# Replacements in a minibinder against Gadus protein S100

The target is protein S100 from Gadus.

Target sequence: MSVLDSIGFLIATFERYAGEDGDKRTLSKPELKKLIQTELKGLIATSKPGEVDKLMDDLDHNKDKLVDFQEYMTFMAAVTMICHEFFTKQ

Starting binder: SMFNLTPEQMKRGLRRLRPFIKRIIRKLRESGDDKEARTYTIILRIAKFVVSKIKEQGKDDPEVVELAEELMRMIDEALN

Here is the predicted structure of the unmutated complex.
Amino acid sequence: MSVLDSIGFLIATFERYAGEDGDKRTLSKPELKKLIQTELKGLIATSKPGEVDKLMDDLDHNKDKLVDFQEYMTFMAAVTMICHEFFTKQ
Amino acid sequence: SMFNLTPEQMKRGLRRLRPFIKRIIRKLRESGDDKEARTYTIILRIAKFVVSKIKEQGKDDPEVVELAEELMRMIDEALN
């Protein structure tokens, strides 16, 4: 498994969830919530009301209530950094 | 798998996260522009989600719960 495969997975994951509401270039709040609940459920707990809303507000740079690919990659980078800190020995 | 952590693995991970979270909080307080502050806020919010999941998984171990709640309180104070 290569780094290129990992990049492909990141792109494919975005594309799988984006566009259920008609625009494949962005994730809506329901689409982002579904992505988190399906792909990251073993890592991220989103059980409290409003927590995904707050995350969406932080990611949504231009305040259009949608997450574009750049903002999605910011989210995935943060997840990766947290995992690296949590699981790295010593 | 990442989903099958022992209580000792949970505690070690939470202890590693503590100085990281403190560092990100310091960076948030020292940030000079809106984009930088937003980045640190996103990191802290995701850290809280991860810590909350570990608390849920380790709910039967009082030390896991205590460490997780400490980190969640630190994050909540920094974001409020």

All structures and effects on binding described here come from computation, not experiment.

## Lysine 53 to glutamine and isoleucine 54 to valine

The starting binder is the first template, the design to which replacements are made and compared. Its Lys53 hydrogen-bonds to the target's Lys41 backbone and lies along Gly42 to Ala45, while its Ile54 touches target Phe86. In this variant, the predicted interaction is preserved. Gln53 retains only target Leu43 and Ala45, and Val54 still reaches Phe86, so the lysine's hydrogen bond appears dispensable.

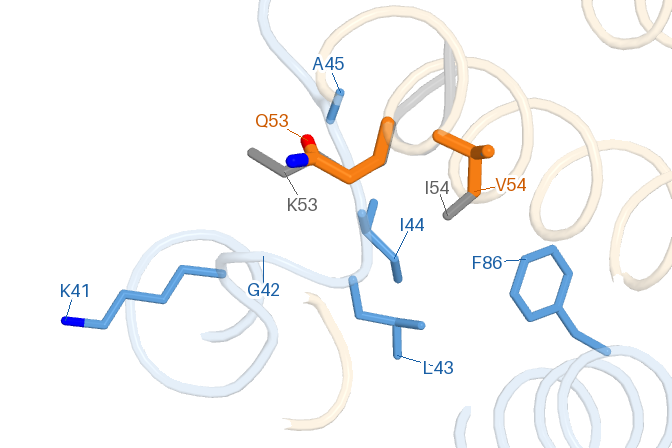
Lysine 53 to glutamine and isoleucine 54 to valine near target Lys41 to Ala45 and Phe86, with old side chains gray, new ones orange and target residues blue. Here and below, any dashes link polar atoms that lie close in one sampled model; the discussion ignores those that don't recur across predictions.

## Leucine 17 to valine and arginine 45 to lysine

Binder Leu17 rests on target Glu85 and Phe86. Binder Arg45 touches target Lys54 and Leu55 and forms a salt bridge with Asp58. The variant is predicted to be a much weaker binder. The pose shifts, Val17 only grazes the target, and Lys45 trades the salt bridge for a backbone hydrogen bond. Either shorter side chain could be responsible.

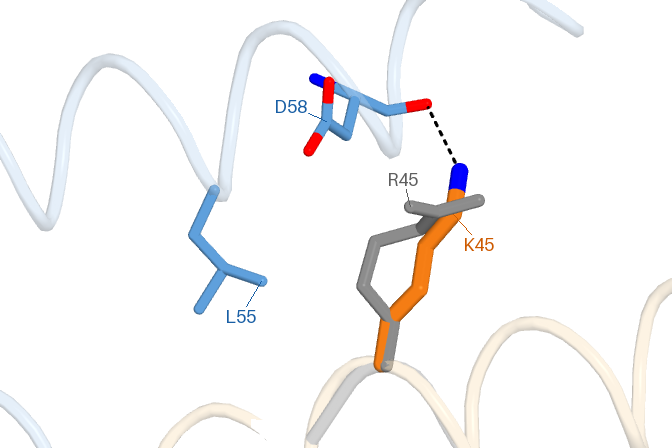
Arginine 45 to lysine near target Leu55 and Asp58, with the old binder superimposed on the new pose.

## Leucine 17 to phenylalanine

This trial changes only binder Leu17, the neighbor of target Glu85 and Phe86. Predicted binding is down. Phe17 adds target Ile82, but binder Leu5, Ile43 and Ala47 each lose a hydrophobic contact, suggesting that the ring crowds its surroundings.

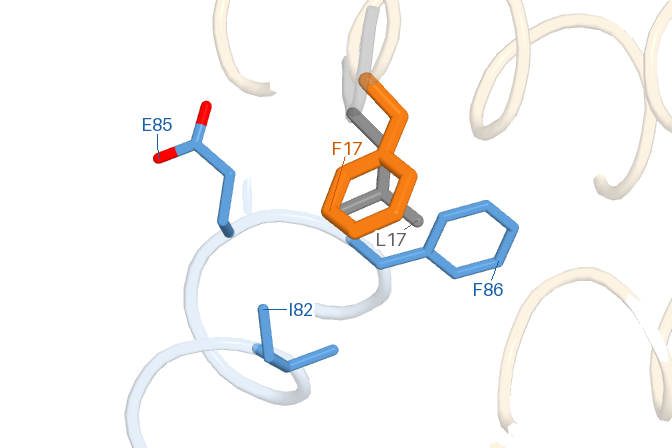
Leucine 17 to phenylalanine beside target Ile82, Glu85 and Phe86.

## Arginine 23 to asparagine

Binder Arg23, in the first helix, only brushes target Glu85. The variant is computed to bind more weakly than the template. Asn23 has no stable target contact, and losing a positive charge near the glutamate may explain the decline.

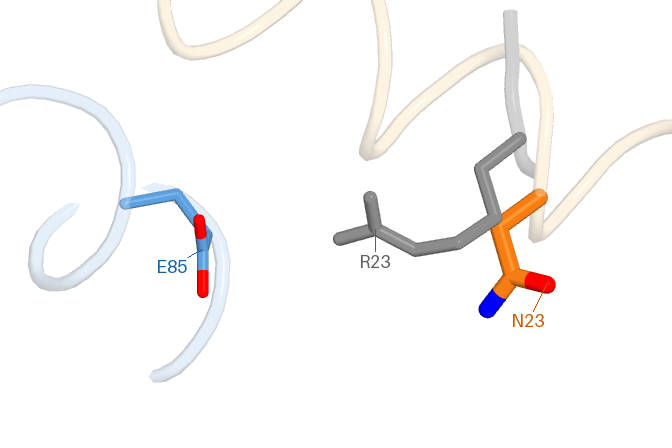
Arginine 23 to asparagine near target Glu85.

## Phenylalanine 20 to leucine and lysine 53 to arginine

Binder Phe20 leans on target Glu85, and binder Lys53 follows the target's Lys41 to Ala45 loop. After these replacements, the binder is expected to bind as before. Leu20 keeps Glu85, and Arg53 hydrogen-bonds to the target's Gly42 backbone instead. Neither original side chain seems essential.

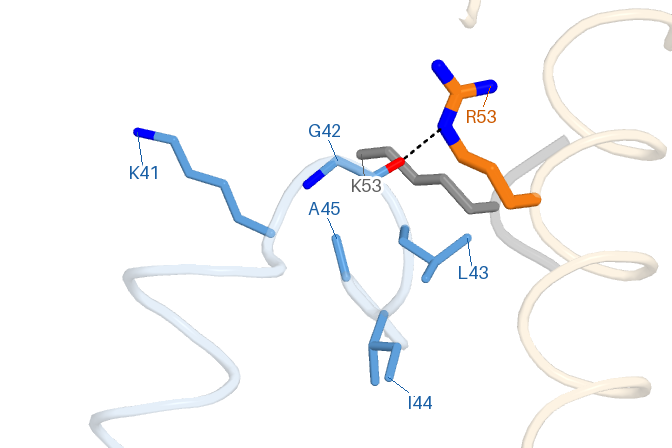
Lysine 53 to arginine beside target Lys41 to Ala45.

## Phenylalanine 3 to tyrosine

Phe3, in the binder's N-terminal loop, contacts target Gly42. The modelled interaction is maintained. Tyr3 makes the same contact, and its hydroxyl gains no hydrogen bond to the target.

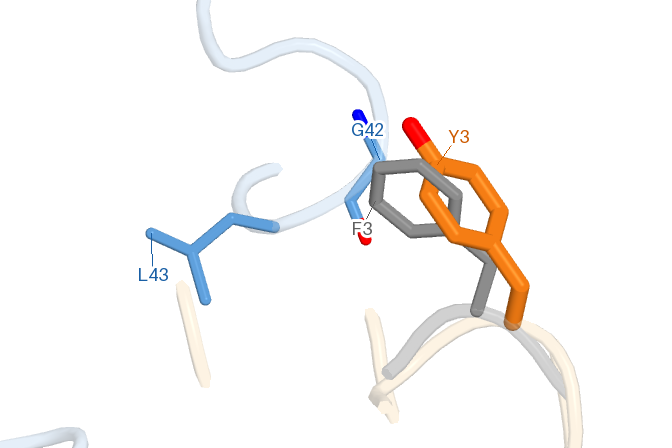
Phenylalanine 3 to tyrosine near target Gly42 and Leu43.

## Alanine 47 to arginine and lysine 53 to arginine

Binder Ala47 sits against target Ile82, and binder Lys53 against the Lys41 to Ala45 loop. This variant is a far weaker binder in the prediction. Its placement on the target is too uncertain to assign contacts. Arg53 was tolerated earlier, so suspicion falls on the bulky, charged Arg47.

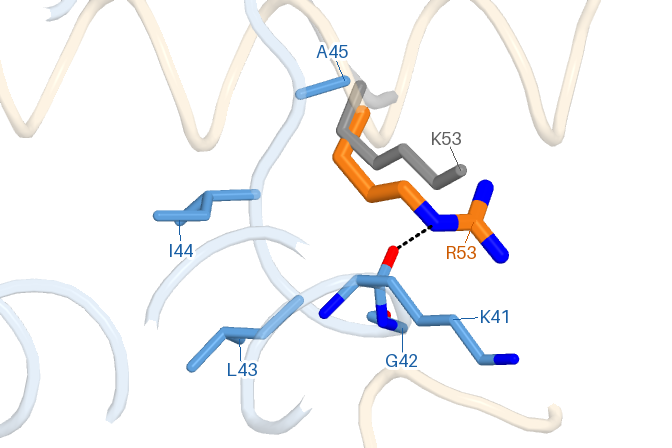
Lysine 53 to arginine with target Lys41 to Ala45.

## Arginine 45 to glutamate

Binder Arg45 pairs with target Asp58, although it also lies near the positive Lys54. Computed binding is sharply down. Glu45 puts a negative charge beside Asp58, and the pose shifts, probably because repulsion replaces the salt bridge.

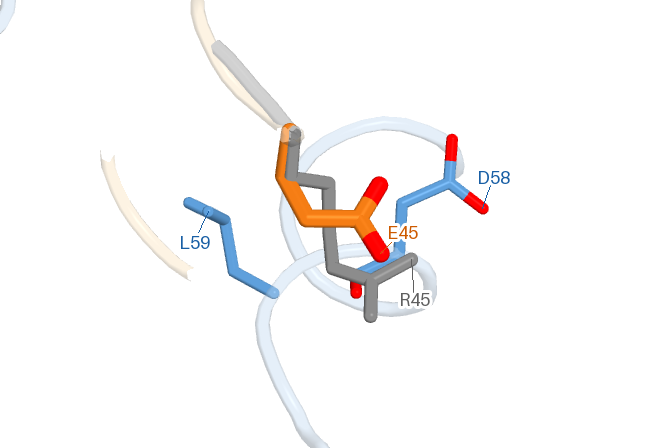
Arginine 45 to glutamate near target Asp58 and Leu59, with the old binder superimposed on the new pose.

## Isoleucine 46 to phenylalanine

Ile46, in the binder's second helix, meets a hydrophobic patch of target Leu55, Phe75, Val79 and Ile82. The variant is predicted to bind less strongly than the template. Phe46 touches the same residues but the binder moves, suggesting that the ring is too large for the original fit.

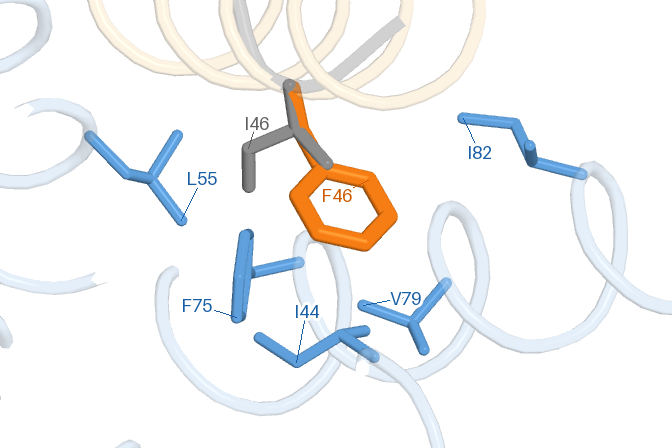
Isoleucine 46 to phenylalanine among target Ile44, Leu55, Phe75, Val79 and Ile82, with the old binder superimposed on the new pose.

## Methionine 2 to leucine and glutamine 9 to tyrosine

Binder Met2 contacts target Phe87, and binder Gln9 skims Phe86. After these replacements, predicted binding is about the same. Leu2 keeps the hydrophobic contact, and Tyr9 remains marginal to the interface.

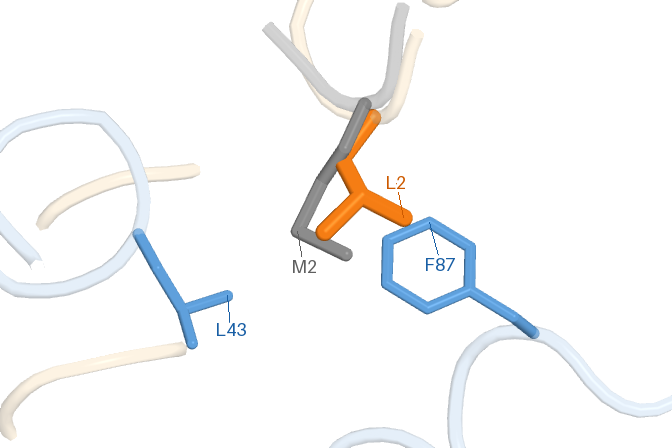
Methionine 2 to leucine near target Leu43 and Phe87.

## Arginine 16 to proline

Binder Arg16 hydrogen-bonds to the backbone of target Phe86 and Thr88. In the proline variant, the computed interaction is preserved. Pro16 cannot donate those bonds and touches target Lys89 instead. A new salt bridge between binder Arg23 and target Glu85 may compensate.

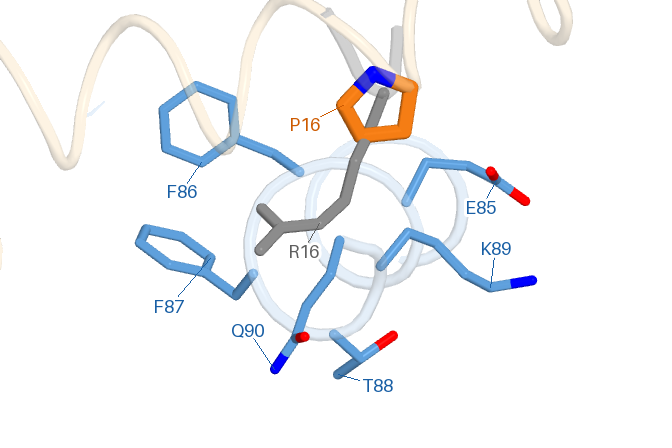
Arginine 16 to proline beside target Glu85 to Gln90.

## Arginine 16 to asparagine

The template still has Arg16, bonded to the backbone near the target's C-terminus. The asparagine variant is predicted to be the stronger binder, and it becomes the template. Asn16 keeps the bonds to target Phe86 and Thr88 and adds one to Gln90. A short, neutral amide may suit this stretch better than a long cation.

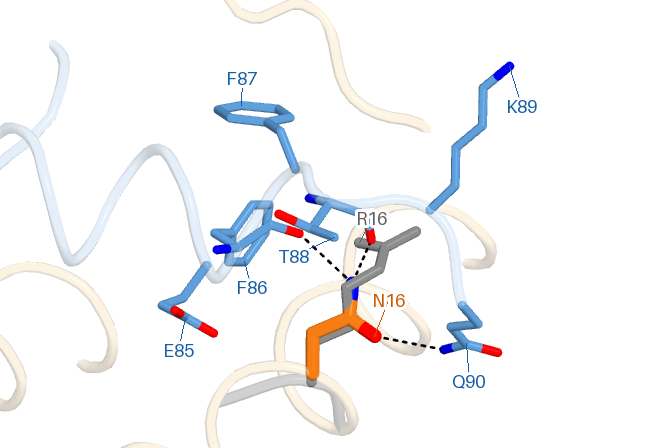
Arginine 16 to asparagine beside target Glu85 to Gln90.

## Isoleucine 46 to valine and phenylalanine 49 to leucine

Binder Ile46 occupies the hydrophobic patch around target Phe75, while binder Phe49 touches target Ile44, Thr46, Glu51 and Leu55. Predicted binding is up, and both replacements join the template. Val46 exchanges target Ile82 for Ala78. Leu49 keeps Ile44, Glu51 and a backbone hydrogen bond with Ala45, and binder Glu56 gains a hydrogen bond to target Ser47. Smaller side chains may seat the helix better, though their separate contributions are unknown.

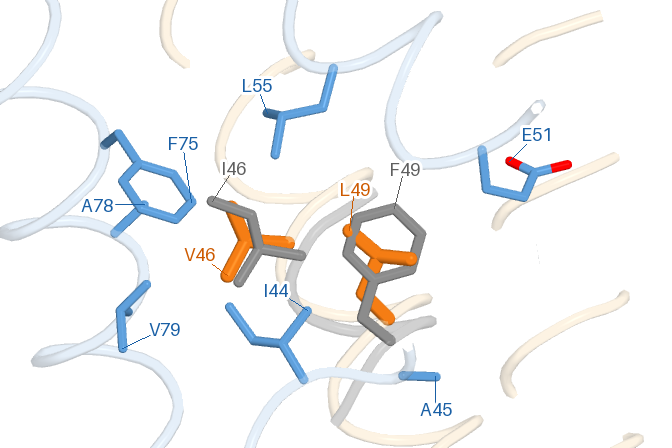
Isoleucine 46 to valine and phenylalanine 49 to leucine among target Ile44, Ala45, Glu51, Leu55, Phe75, Ala78 and Val79.

## Arginine 45 to tyrosine and glutamine 57 to methionine

Binder Arg45 bridges to target Asp58, and binder Gln57 hydrogen-bonds to the target's Gly42 backbone. The variant is modelled to bind more weakly than the template. Tyr45 touches Lys54 and Asp58 without a salt bridge, and Met57 makes no lasting contact. Either polar loss could account for the decline.

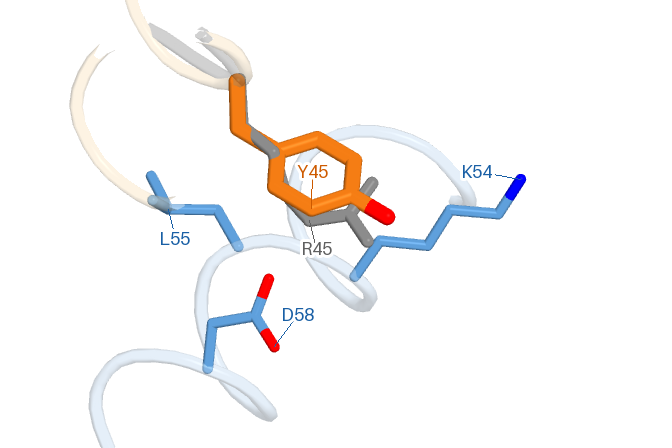
Arginine 45 to tyrosine near target Lys54, Leu55 and Asp58.

## Methionine 2 to leucine

Binder Met2 now touches target Leu43 as well as Phe87. With leucine, the binder is expected to bind as before. Leu2 retains both contacts, consistent with a site that accepts different hydrophobic shapes.

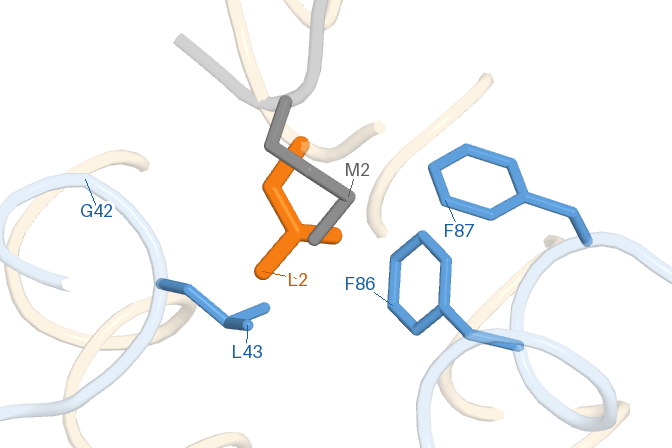
Methionine 2 to leucine near target Gly42, Leu43, Phe86 and Phe87.

## Alanine 47 to arginine

Binder Ala47, facing target Ile82, is replaced alone. The predicted interaction is weakened. Arg47 forms a salt bridge with target Glu85, but binder Phe20 loses its contact with target Ile82, and binder Ile43 its contact with target Met81. Disturbed packing seems to outweigh the new charge pair.

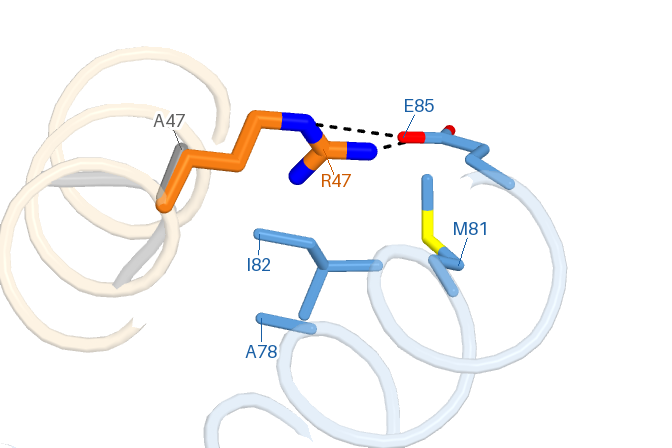
Alanine 47 to arginine among target Ala78, Met81, Ile82 and Glu85.

## Methionine 2 to phenylalanine and phenylalanine 3 to threonine

Binder Met2 lies on target Leu43 and Phe87, and binder Phe3 on Gly42. The variant is computed to be neither stronger nor weaker. Phe2 additionally reaches target Cys83 and Phe86, while Thr3 loses steady contact, so gain and loss may cancel.

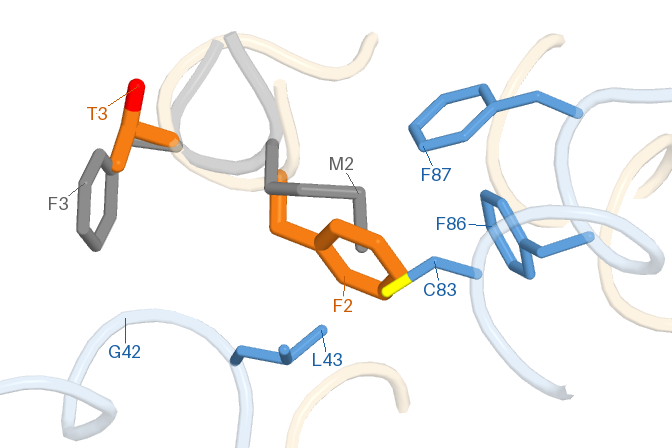
Methionine 2 to phenylalanine and phenylalanine 3 to threonine near target Gly42, Leu43, Cys83, Phe86 and Phe87.

## Glycine 13 to aspartate and lysine 48 to glutamate

Binder Gly13 scarcely meets target Phe86, and binder Lys48 forms a salt bridge with target Glu51. Predicted binding is down. Glu48 loses that bridge, Asp13 places a charge against Phe86, and binder Leu5 loses target Phe86 and Phe87. Both replacements are plausible causes.

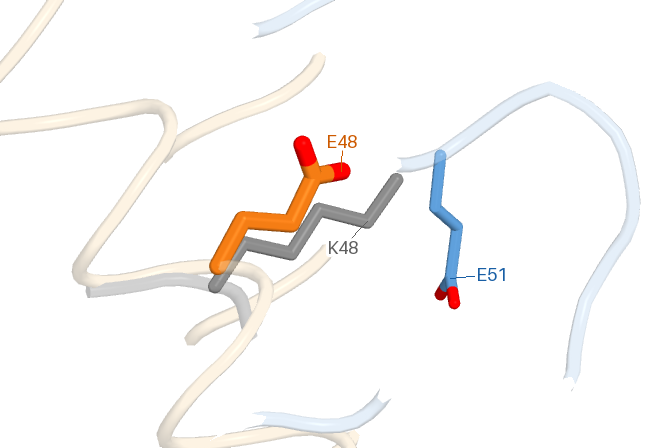
Lysine 48 to glutamate near target Glu51.

## The resulting design

The best design carries arginine 16 to asparagine, isoleucine 46 to valine and phenylalanine 49 to leucine. It is predicted to bind far better than the starting binder, with a confidently modelled interface.

Final binder: SMFNLTPEQMKRGLRNLRPFIKRIIRKLRESGDDKEARTYTIILRVAKLVVSKIKEQGKDDPEVVELAEELMRMIDEALN

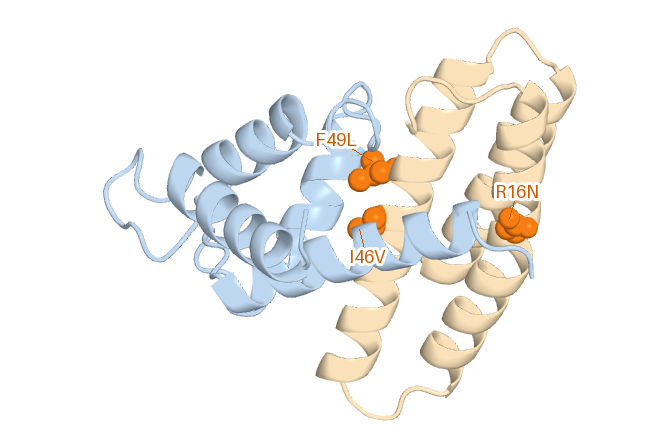
The final complex, with the target pale blue, the binder pale orange and side chains that differ from the start as orange spheres.

## What the target wants from a binder

The predictions favor modestly sized hydrophobic side chains at the center of the interface. Binder Val46 and Leu49, tested together, cover the target surface from Ile44 to Val79, while Ala47 and Leu17 meet Ile82 and its neighbors. Phenylalanine at binder position 17 or 46 and arginine at 47 are disfavored, even when they add contacts.

Around this core, the predictions favor binder Asn16 for hydrogen bonds to the target's C-terminal residues, and positive charges facing target acids: Arg45 at Asp58, Arg23 near Glu85 and, less certainly, Lys48 at Glu51. Glutamate at binder position 45 is especially unfavorable. Binder positions 2, 3, 9, 20, 53 and 54 appear more permissive, with the replacements tried there offering no clear predicted gain.